# Changing a minibinder against an Acidithiobacillus cyclic nucleotide-binding domain protein

The target is a cyclic nucleotide-binding domain protein from Acidithiobacillus.

Target sequence: MPGIDHIEIAQFLKQHHLAQSLTISEIQTLAEYVTHAQFHLDQVIAEWGSLGEALFFCVKGEMAIVHHTADGDEVEVVRVHDGEMAGEMSFFDRQPRSARIIAKSEDTQVLVLTRARYQRLKVEKPYITVNILEQAIISLDHLFRNLSQGYTDFSTYIYGKGKR

Starting binder sequence: MPVKYLEKLKFAIFKIHKGNYTEEDVELVQRFSESLIKALKEIQKDLKKYGKKDPKLEKKIKKLIKKAKKLSN

The two are predicted to dock like this:
């Protein structure tokens, strides 16, 4: 049989944070909706113009989100290890980004959930899609808290309340 | 909340704030929060439309919407 099968994908999913609140049956179902991809160090997982059409779950190694600054430079913003997810911001707001995803380990393995398959999963197994959204909200919560700590007036800057 | 995951986000974001923070980053956080709220409301609509009553899931969806609204407002 060609490629990796759903049983092996389910085994990768069991190790991911997304699976912590899923039953074995739900993990097996989710495995039918994702595809597996393998990357080598510094390979592009998602290019600038294609980011936002899938969710990426790191299941071995690590990857990085690289942003394009206003000055035209590239900067690594987030390192994403096995058990973590990437691409959720662009996926849910449906906007292309000045960002891409790069493999950062010699053997980087990723599960990919396309938008079309996410939409089917949302109707057929809404509990699984709510768990995906919960992980995205956890990422948002961490982003906001870290920005507030490293930039004391972040909420003021965003909401226009003036500098402290 | 996983401490390991939080530490990595904190370090990456700290690096952005030291010289690479942009207006795009601000807009991204606001838009992301609103998009998550919209996605959760779509699931609520689907549950009602298809008659899939699940009080535990509905309660979880409401909690997540409230959390996302608090972060964006």

All structures and outcomes are computed rather than measured, with each effect judged by comparing the interfaces of predicted complexes.

## Design 1: I43M

Changing I43 to methionine in the binder's second helix puts the design far behind the starting sequence, our first baseline, in the prediction. Isoleucine packs against target K122, T129 and V130. Methionine keeps these and adds P126, but the binder shifts: its L47 leaves target P126, and its K52 loses a hydrogen bond to the backbone of target V123. The longer side chain seems to gain its contact at its neighbors' expense.

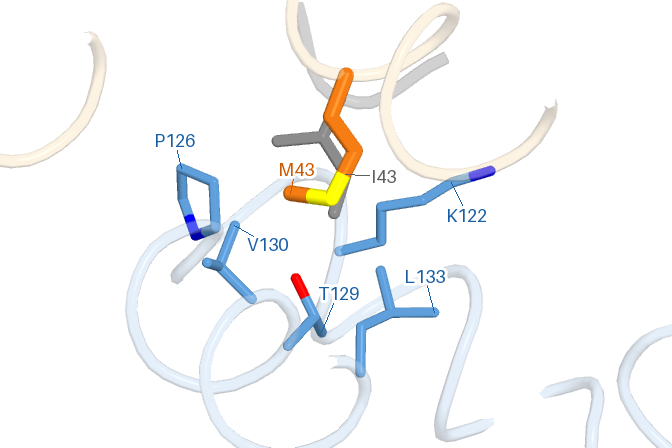
I43M beside target K122, P126, T129 and V130, with the old side chain in gray, the new one in orange and target residues in blue. Dashes in these pictures mark polar contacts in a single prediction; the description keeps to bonds found in a majority of the models.

## Design 2: H17G

H17G, in the binder's first helix, leaves the prediction about level with the baseline. Neither histidine nor glycine holds a steady contact with the target. The pose moves and binder L9 meets target L143, to no net benefit, so the starting sequence stays.

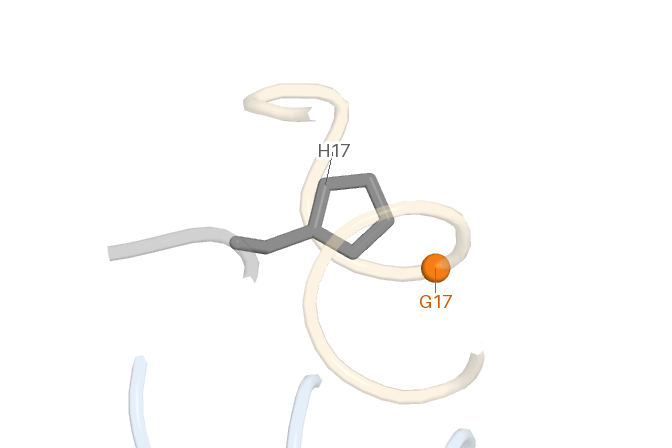
H17G, with the old binder laid onto the new pose and no target residue near enough to draw.

## Design 3: K10Y

With K10Y in the first helix, predicted binding is essentially unchanged. Lysine has no consistent partner, whereas tyrosine, in a shifted pose, lies against target I65, V77, V78, M89 and L143. An aromatic ring is a reasonable match for these nonpolar residues, yet the added contacts bring no advantage, and the change is dropped.

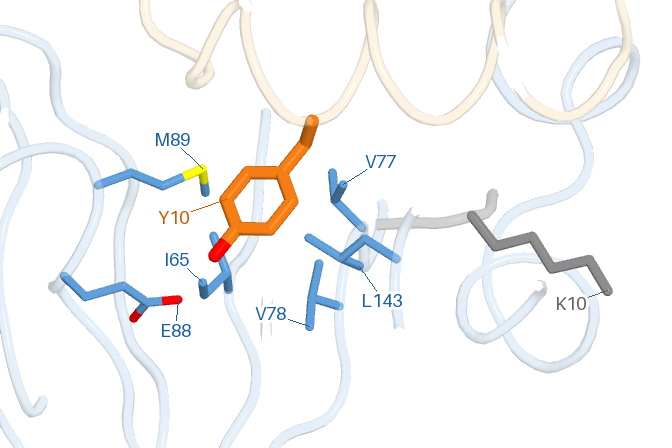
K10Y near target I65, V77, V78, M89 and L143, with the old binder laid onto the new pose.

## Design 4: I43L

I43L underperforms the baseline by a wide margin in silico. Where isoleucine rests on target K122, T129 and V130, the leucine design cannot be placed reliably on the target at all. The two side chains have the same size and similar hydrophobicity but branch at different carbons. Together with the methionine result, this suggests that the site depends on isoleucine's shape.

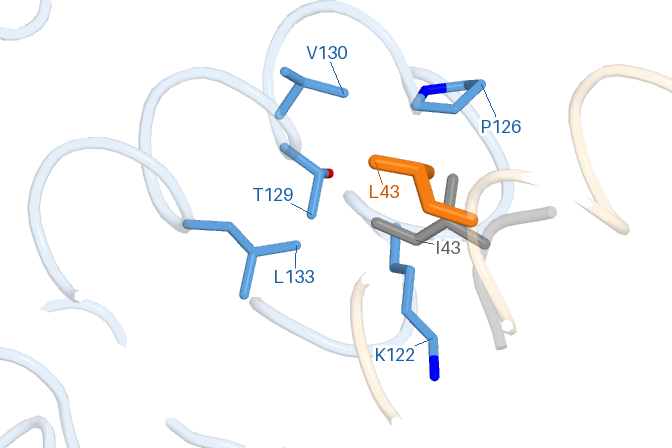
I43L with target K122, P126, T129, V130 and L133.

## Design 5: E7P

E7P, at the start of the binder's first helix, comes out ahead in the prediction and becomes the baseline. Neither residue touches the target consistently, so direct contacts do not explain the gain, although the pose shifts. Proline restricts the backbone and is often well tolerated in the first turn of a helix. It may help set the direction of the preceding loop.

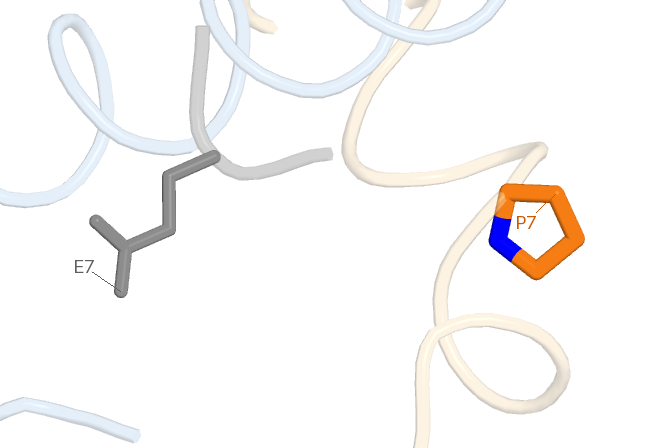
E7P, with the old binder laid onto the new pose and no target residue within drawing range.

## Design 6: H17R

Adding H17R to the E7P baseline makes little difference in silico. In this baseline, binder H17 rests against target Y157. Arginine finds no lasting partner, and as the binder moves, its L28 parts from target R97. These contacts appear dispensable here, but the change offers no gain and is not kept.

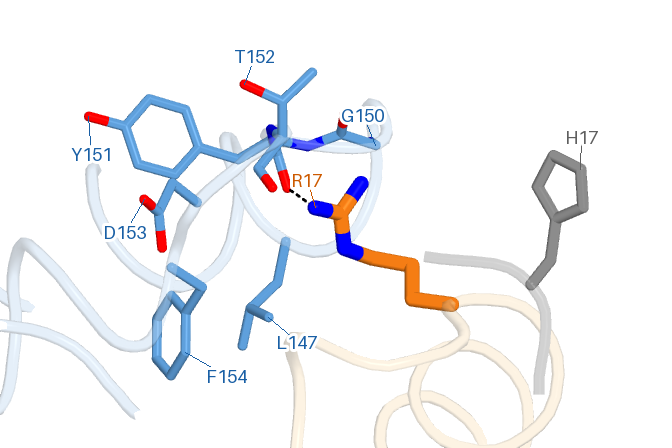
H17R near target L147, Y151, D153 and F154, with the old binder laid onto the new pose.

## Design 7: L71R

L71R, near the end of the binder's third helix, is predicted to bind about as tightly as the baseline. Leucine packs against target L140 and D141. In a shifted pose, arginine contacts L140 and F144 and forms a salt bridge with D141. Its hydrocarbon stem and charged tip suit this mixed surface, but apparently no better than leucine does, so L71 stays.

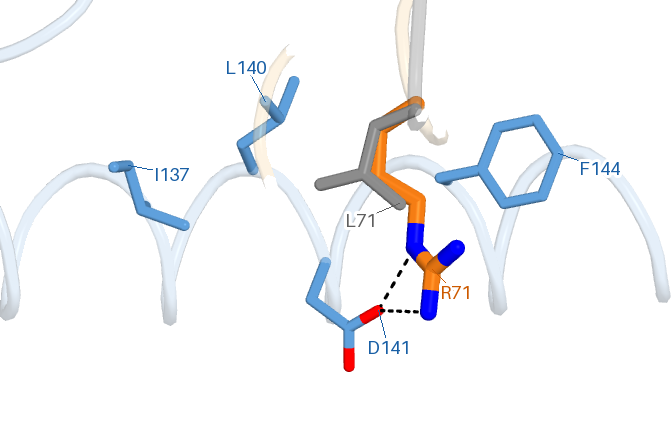
L71R alongside target I137, L140, D141 and F144.

## Design 8: F32Y

The prediction is roughly a tie for F32Y, in the second helix. Phenylalanine touches target E88, M89, F92, L140 and L143, while tyrosine retains only M89 and L140. As the pose adjusts, binder L28 loses target R97, but binder L9, K10 and I13 gain target M89, L143 and L147, respectively. The first helix may be making up the difference. The baseline stands.

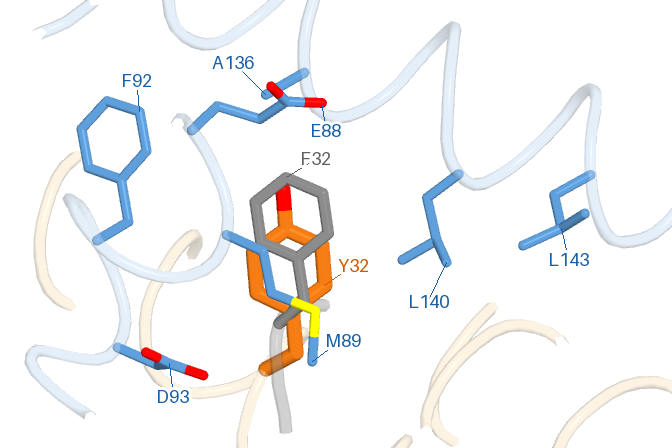
F32Y among target E88, M89, F92, L140 and L143.

## Design 9: I61F

I61F, in the third helix, is expected to hurt binding severely. Isoleucine contacts target V130, but with phenylalanine no trustworthy arrangement of the complex emerges. A bulky, rigid ring may not fit against the target here, or it may disturb the packing of the binder's own helices.

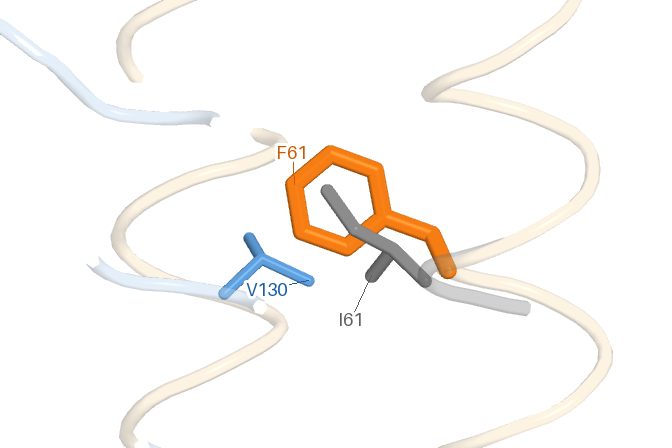
I61F next to target V130.

## Design 10: L64F

The L64F design is predicted to bind more weakly than the baseline. Leucine, in the third helix, lies against target E134 and I137. Phenylalanine keeps both and reaches V130, and binder R31 gains target Q95. These additions do not account for the decline, though the ring may fit this helical surface less comfortably than leucine.

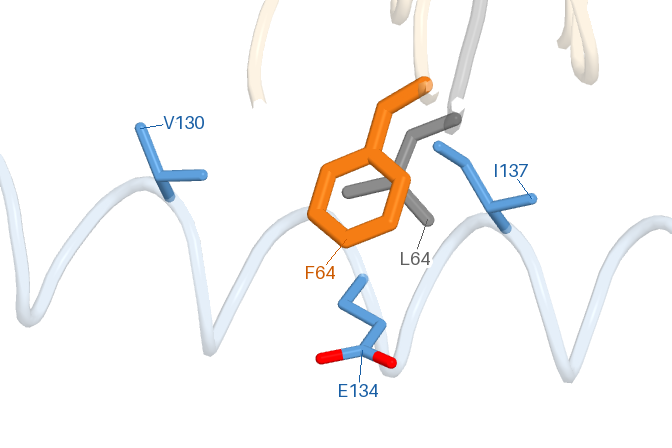
L64F facing target V130, E134 and I137.

## Design 11: F32V

F32V comes out about even with the baseline in the prediction and is not adopted. The smaller valine keeps target M89 and L140 and adds D93, but gives up E88, F92 and L143. In the shifted pose, binder R31 forms a salt bridge with target D93, and binder S35 hydrogen-bonds to the backbone of target F92. Meanwhile, binder D46 and K52 lose their polar links to target K122 and V123. Position 32 seems tolerant, with all three side chains preserving contact with M89 and L140.

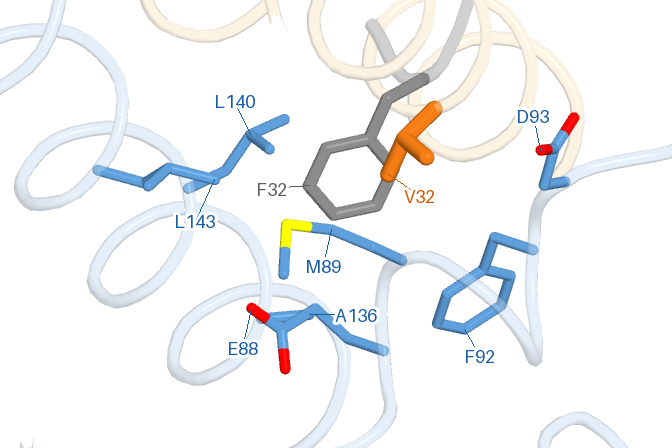
F32V with target M89, F92, D93, L140 and L143.

## Design 12: I43M

I43M, now made on the E7P baseline, underperforms in silico. Isoleucine here contacts target K122 and V130, and methionine extends this to P126 and T129. The binder again moves, breaking the hydrogen bond from its K52 to the backbone of target V123 and also the salt bridge from its D46 to target K122. In both backgrounds, methionine appears to unsettle this end of the interface.

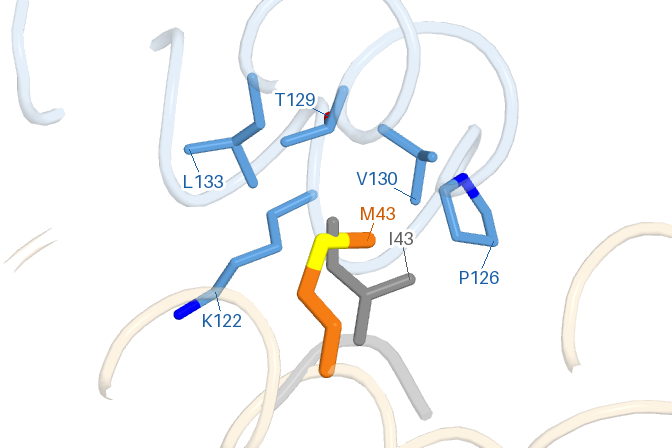
I43M on the E7P background, with target K122, P126, T129 and V130.

## Design 13: A39M

With A39M in the second helix, the design is predicted to bind much more weakly. Alanine sits against target L133. Methionine touches both L133 and F92, the pose shifts, and binder K67 picks up target D141. A plausible reading is that alanine lets the helix approach closely, while a long side chain forces it into a poorer position.

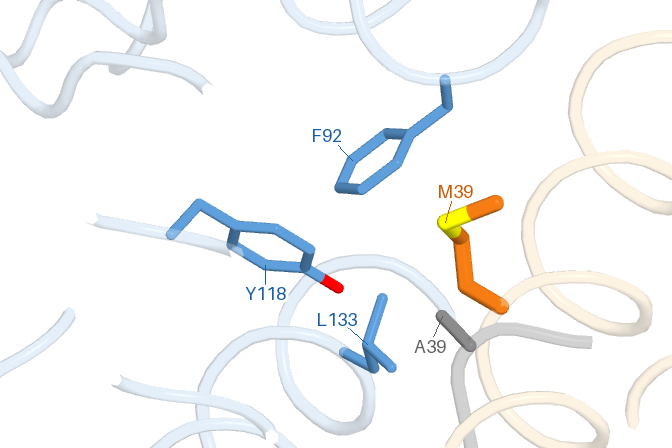
A39M near target F92, Y118 and L133.

## Design 14: S35W

S35W, one helical turn earlier, falls far behind the baseline in the prediction. Serine contacts target F92 and D93, and tryptophan trades D93 for L133. The binder's first helix gains some contacts in the new pose, but its L28, F32 and L36 lose target R97, E88 and F92, respectively. As at position 39, the extra bulk probably keeps the second helix from seating well.

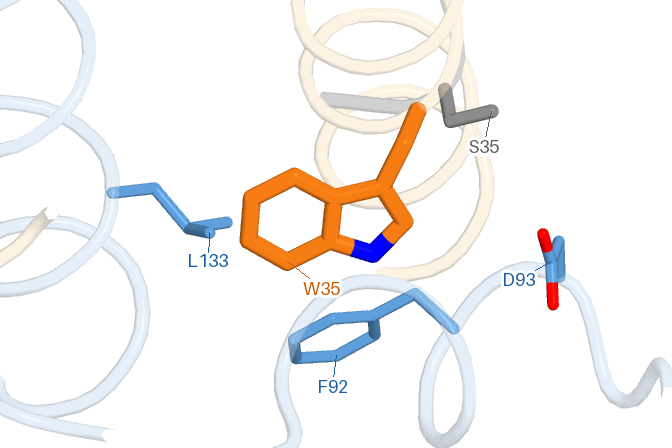
S35W beside target F92, D93 and L133.

## Design 15: L6E

L6E, in the binder's N-terminal loop, strongly outperforms the baseline in silico and is carried forward with E7P. Leucine has no steady target contact. Glutamate packs against target M89 and hydrogen-bonds to S90 and S98, including the backbone of S98. The pose shifts, binder L28 leaves target R97, and binder M1 settles against target I138, S139 and H142.

A carboxylate can accept several hydrogen bonds from hydroxyl and backbone amide groups, which leucine's side chain cannot do. It probably acts as an anchor that helps the binder's N-terminal segment lie along the target.

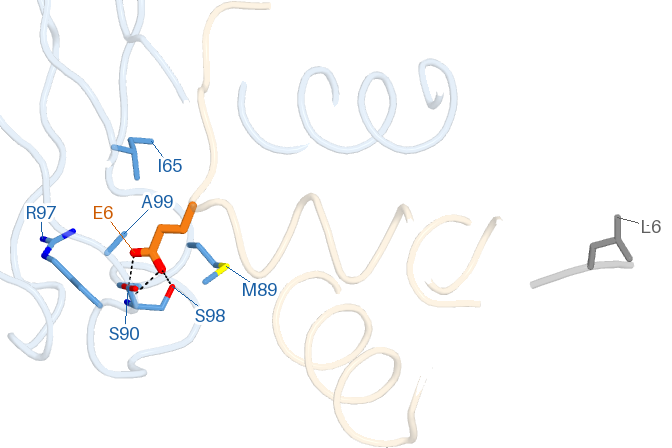
L6E near target M89, S90, R97 and S98, with the old binder laid onto the new pose.

## Design 16: V3E

V3E, in the same loop, is expected to hurt relative to the L6E+E7P baseline. Valine nestles among target M85, E88, Q135, A136 and S139, and its backbone hydrogen-bonds to S139. Glutamate holds none of these contacts, and binder M1 also comes away as the pose shifts. A negative charge is probably unwelcome in this partly nonpolar site, especially beside target E88.

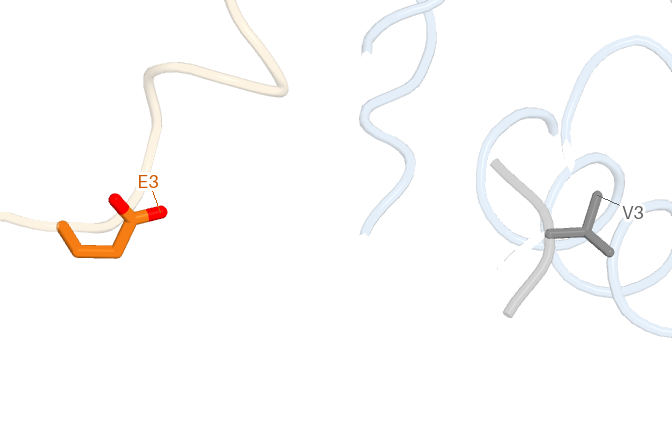
V3E, with the old binder laid onto the new pose and no target residue close enough to show.

## Design 17: E6N

The E6N design is predicted to bind far more weakly than the baseline. Glutamate's packing on target M89 and hydrogen bonds to S90 and S98 disappear, and asparagine makes no steady contact in their place. The pose changes, and binder M1 again loses its partners. Asparagine can form hydrogen bonds but is shorter and uncharged. Since leucine also fails to engage this site, glutamate's reach, charge or both seem to matter.

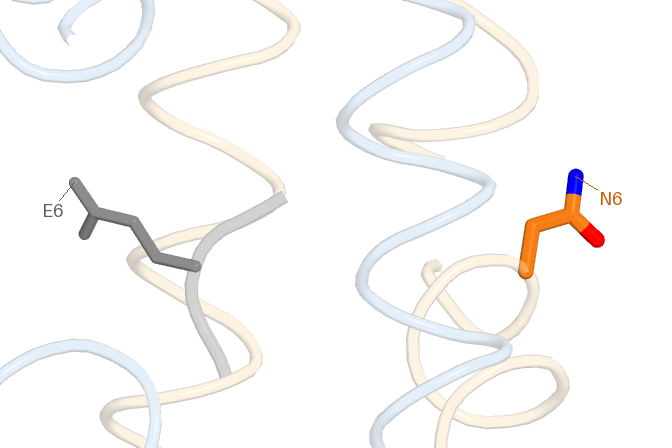
E6N, with the old binder laid onto the new pose and no target residue in drawing range.

## Design 18: L28K

L28K, in the second helix, comes out far behind in the prediction. Leucine packs against target M89, whereas lysine only grazes M89 and S98. Binder Y21 and V29 gain target L147, and binder R31 gains target D93, but binder M1 loses target I138, S139 and H142. Replacing a nonpolar contact with a charge may disrupt the region around M89, which binder E6 also uses.

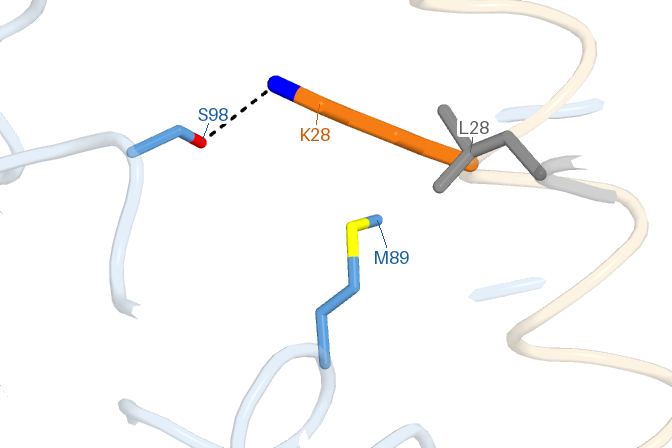
L28K next to target M89 and S98.

## The resulting design: L6E+E7P

The best design overall carries L6E+E7P. It comes out far ahead of the starting sequence in the prediction, and its interface is modelled with confidence.

Final binder sequence: MPVKYEPKLKFAIFKIHKGNYTEEDVELVQRFSESLIKALKEIQKDLKKYGKKDPKLEKKIKKLIKKAKKLSN

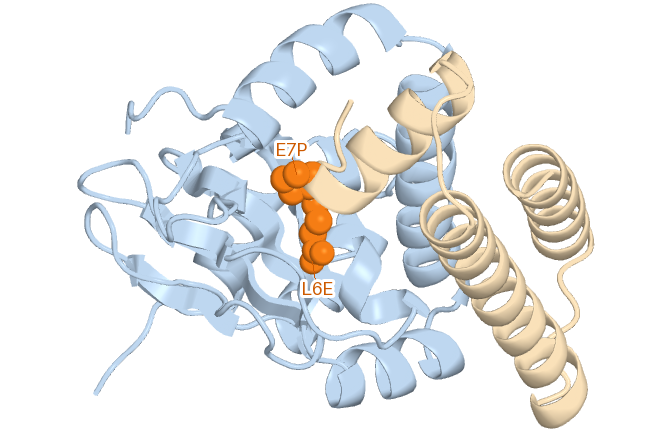
The whole final complex, with the target in pale blue, the binder in pale orange and the side chains of L6E+E7P as orange spheres.

## What this target wants from a binder

The predictions favor an anchored N-terminal loop, with glutamate at binder position 6 to hydrogen-bond to target S90 and S98, and a compact nonpolar valine at position 3 beside target M85 and A136. Proline is favored at position 7. Although its initial benefit comes without a steady contact, in the final model it packs against target I65, V77 and Y157.

Along the second helix, the predictions favor leucine at 28 against target M89, small residues at 35 and 39 facing target F92 and L133, and isoleucine at 43 against target K122, T129 and V130. In the third helix, aliphatic I61 and L64 suit target V130 and I137. Binder positions 10, 17, 32 and 71 tolerate the substitutions tried, though all were examined before L6E.

The changes to avoid, according to the predictions, are glutamate at 3, leucine or asparagine at 6, lysine at 28, bulk at 35 and 39, methionine or leucine at 43, and phenylalanine at 61 and 64. Larger side chains often touch more of this target without improving predicted binding, so judge each change by its effect on the whole interface.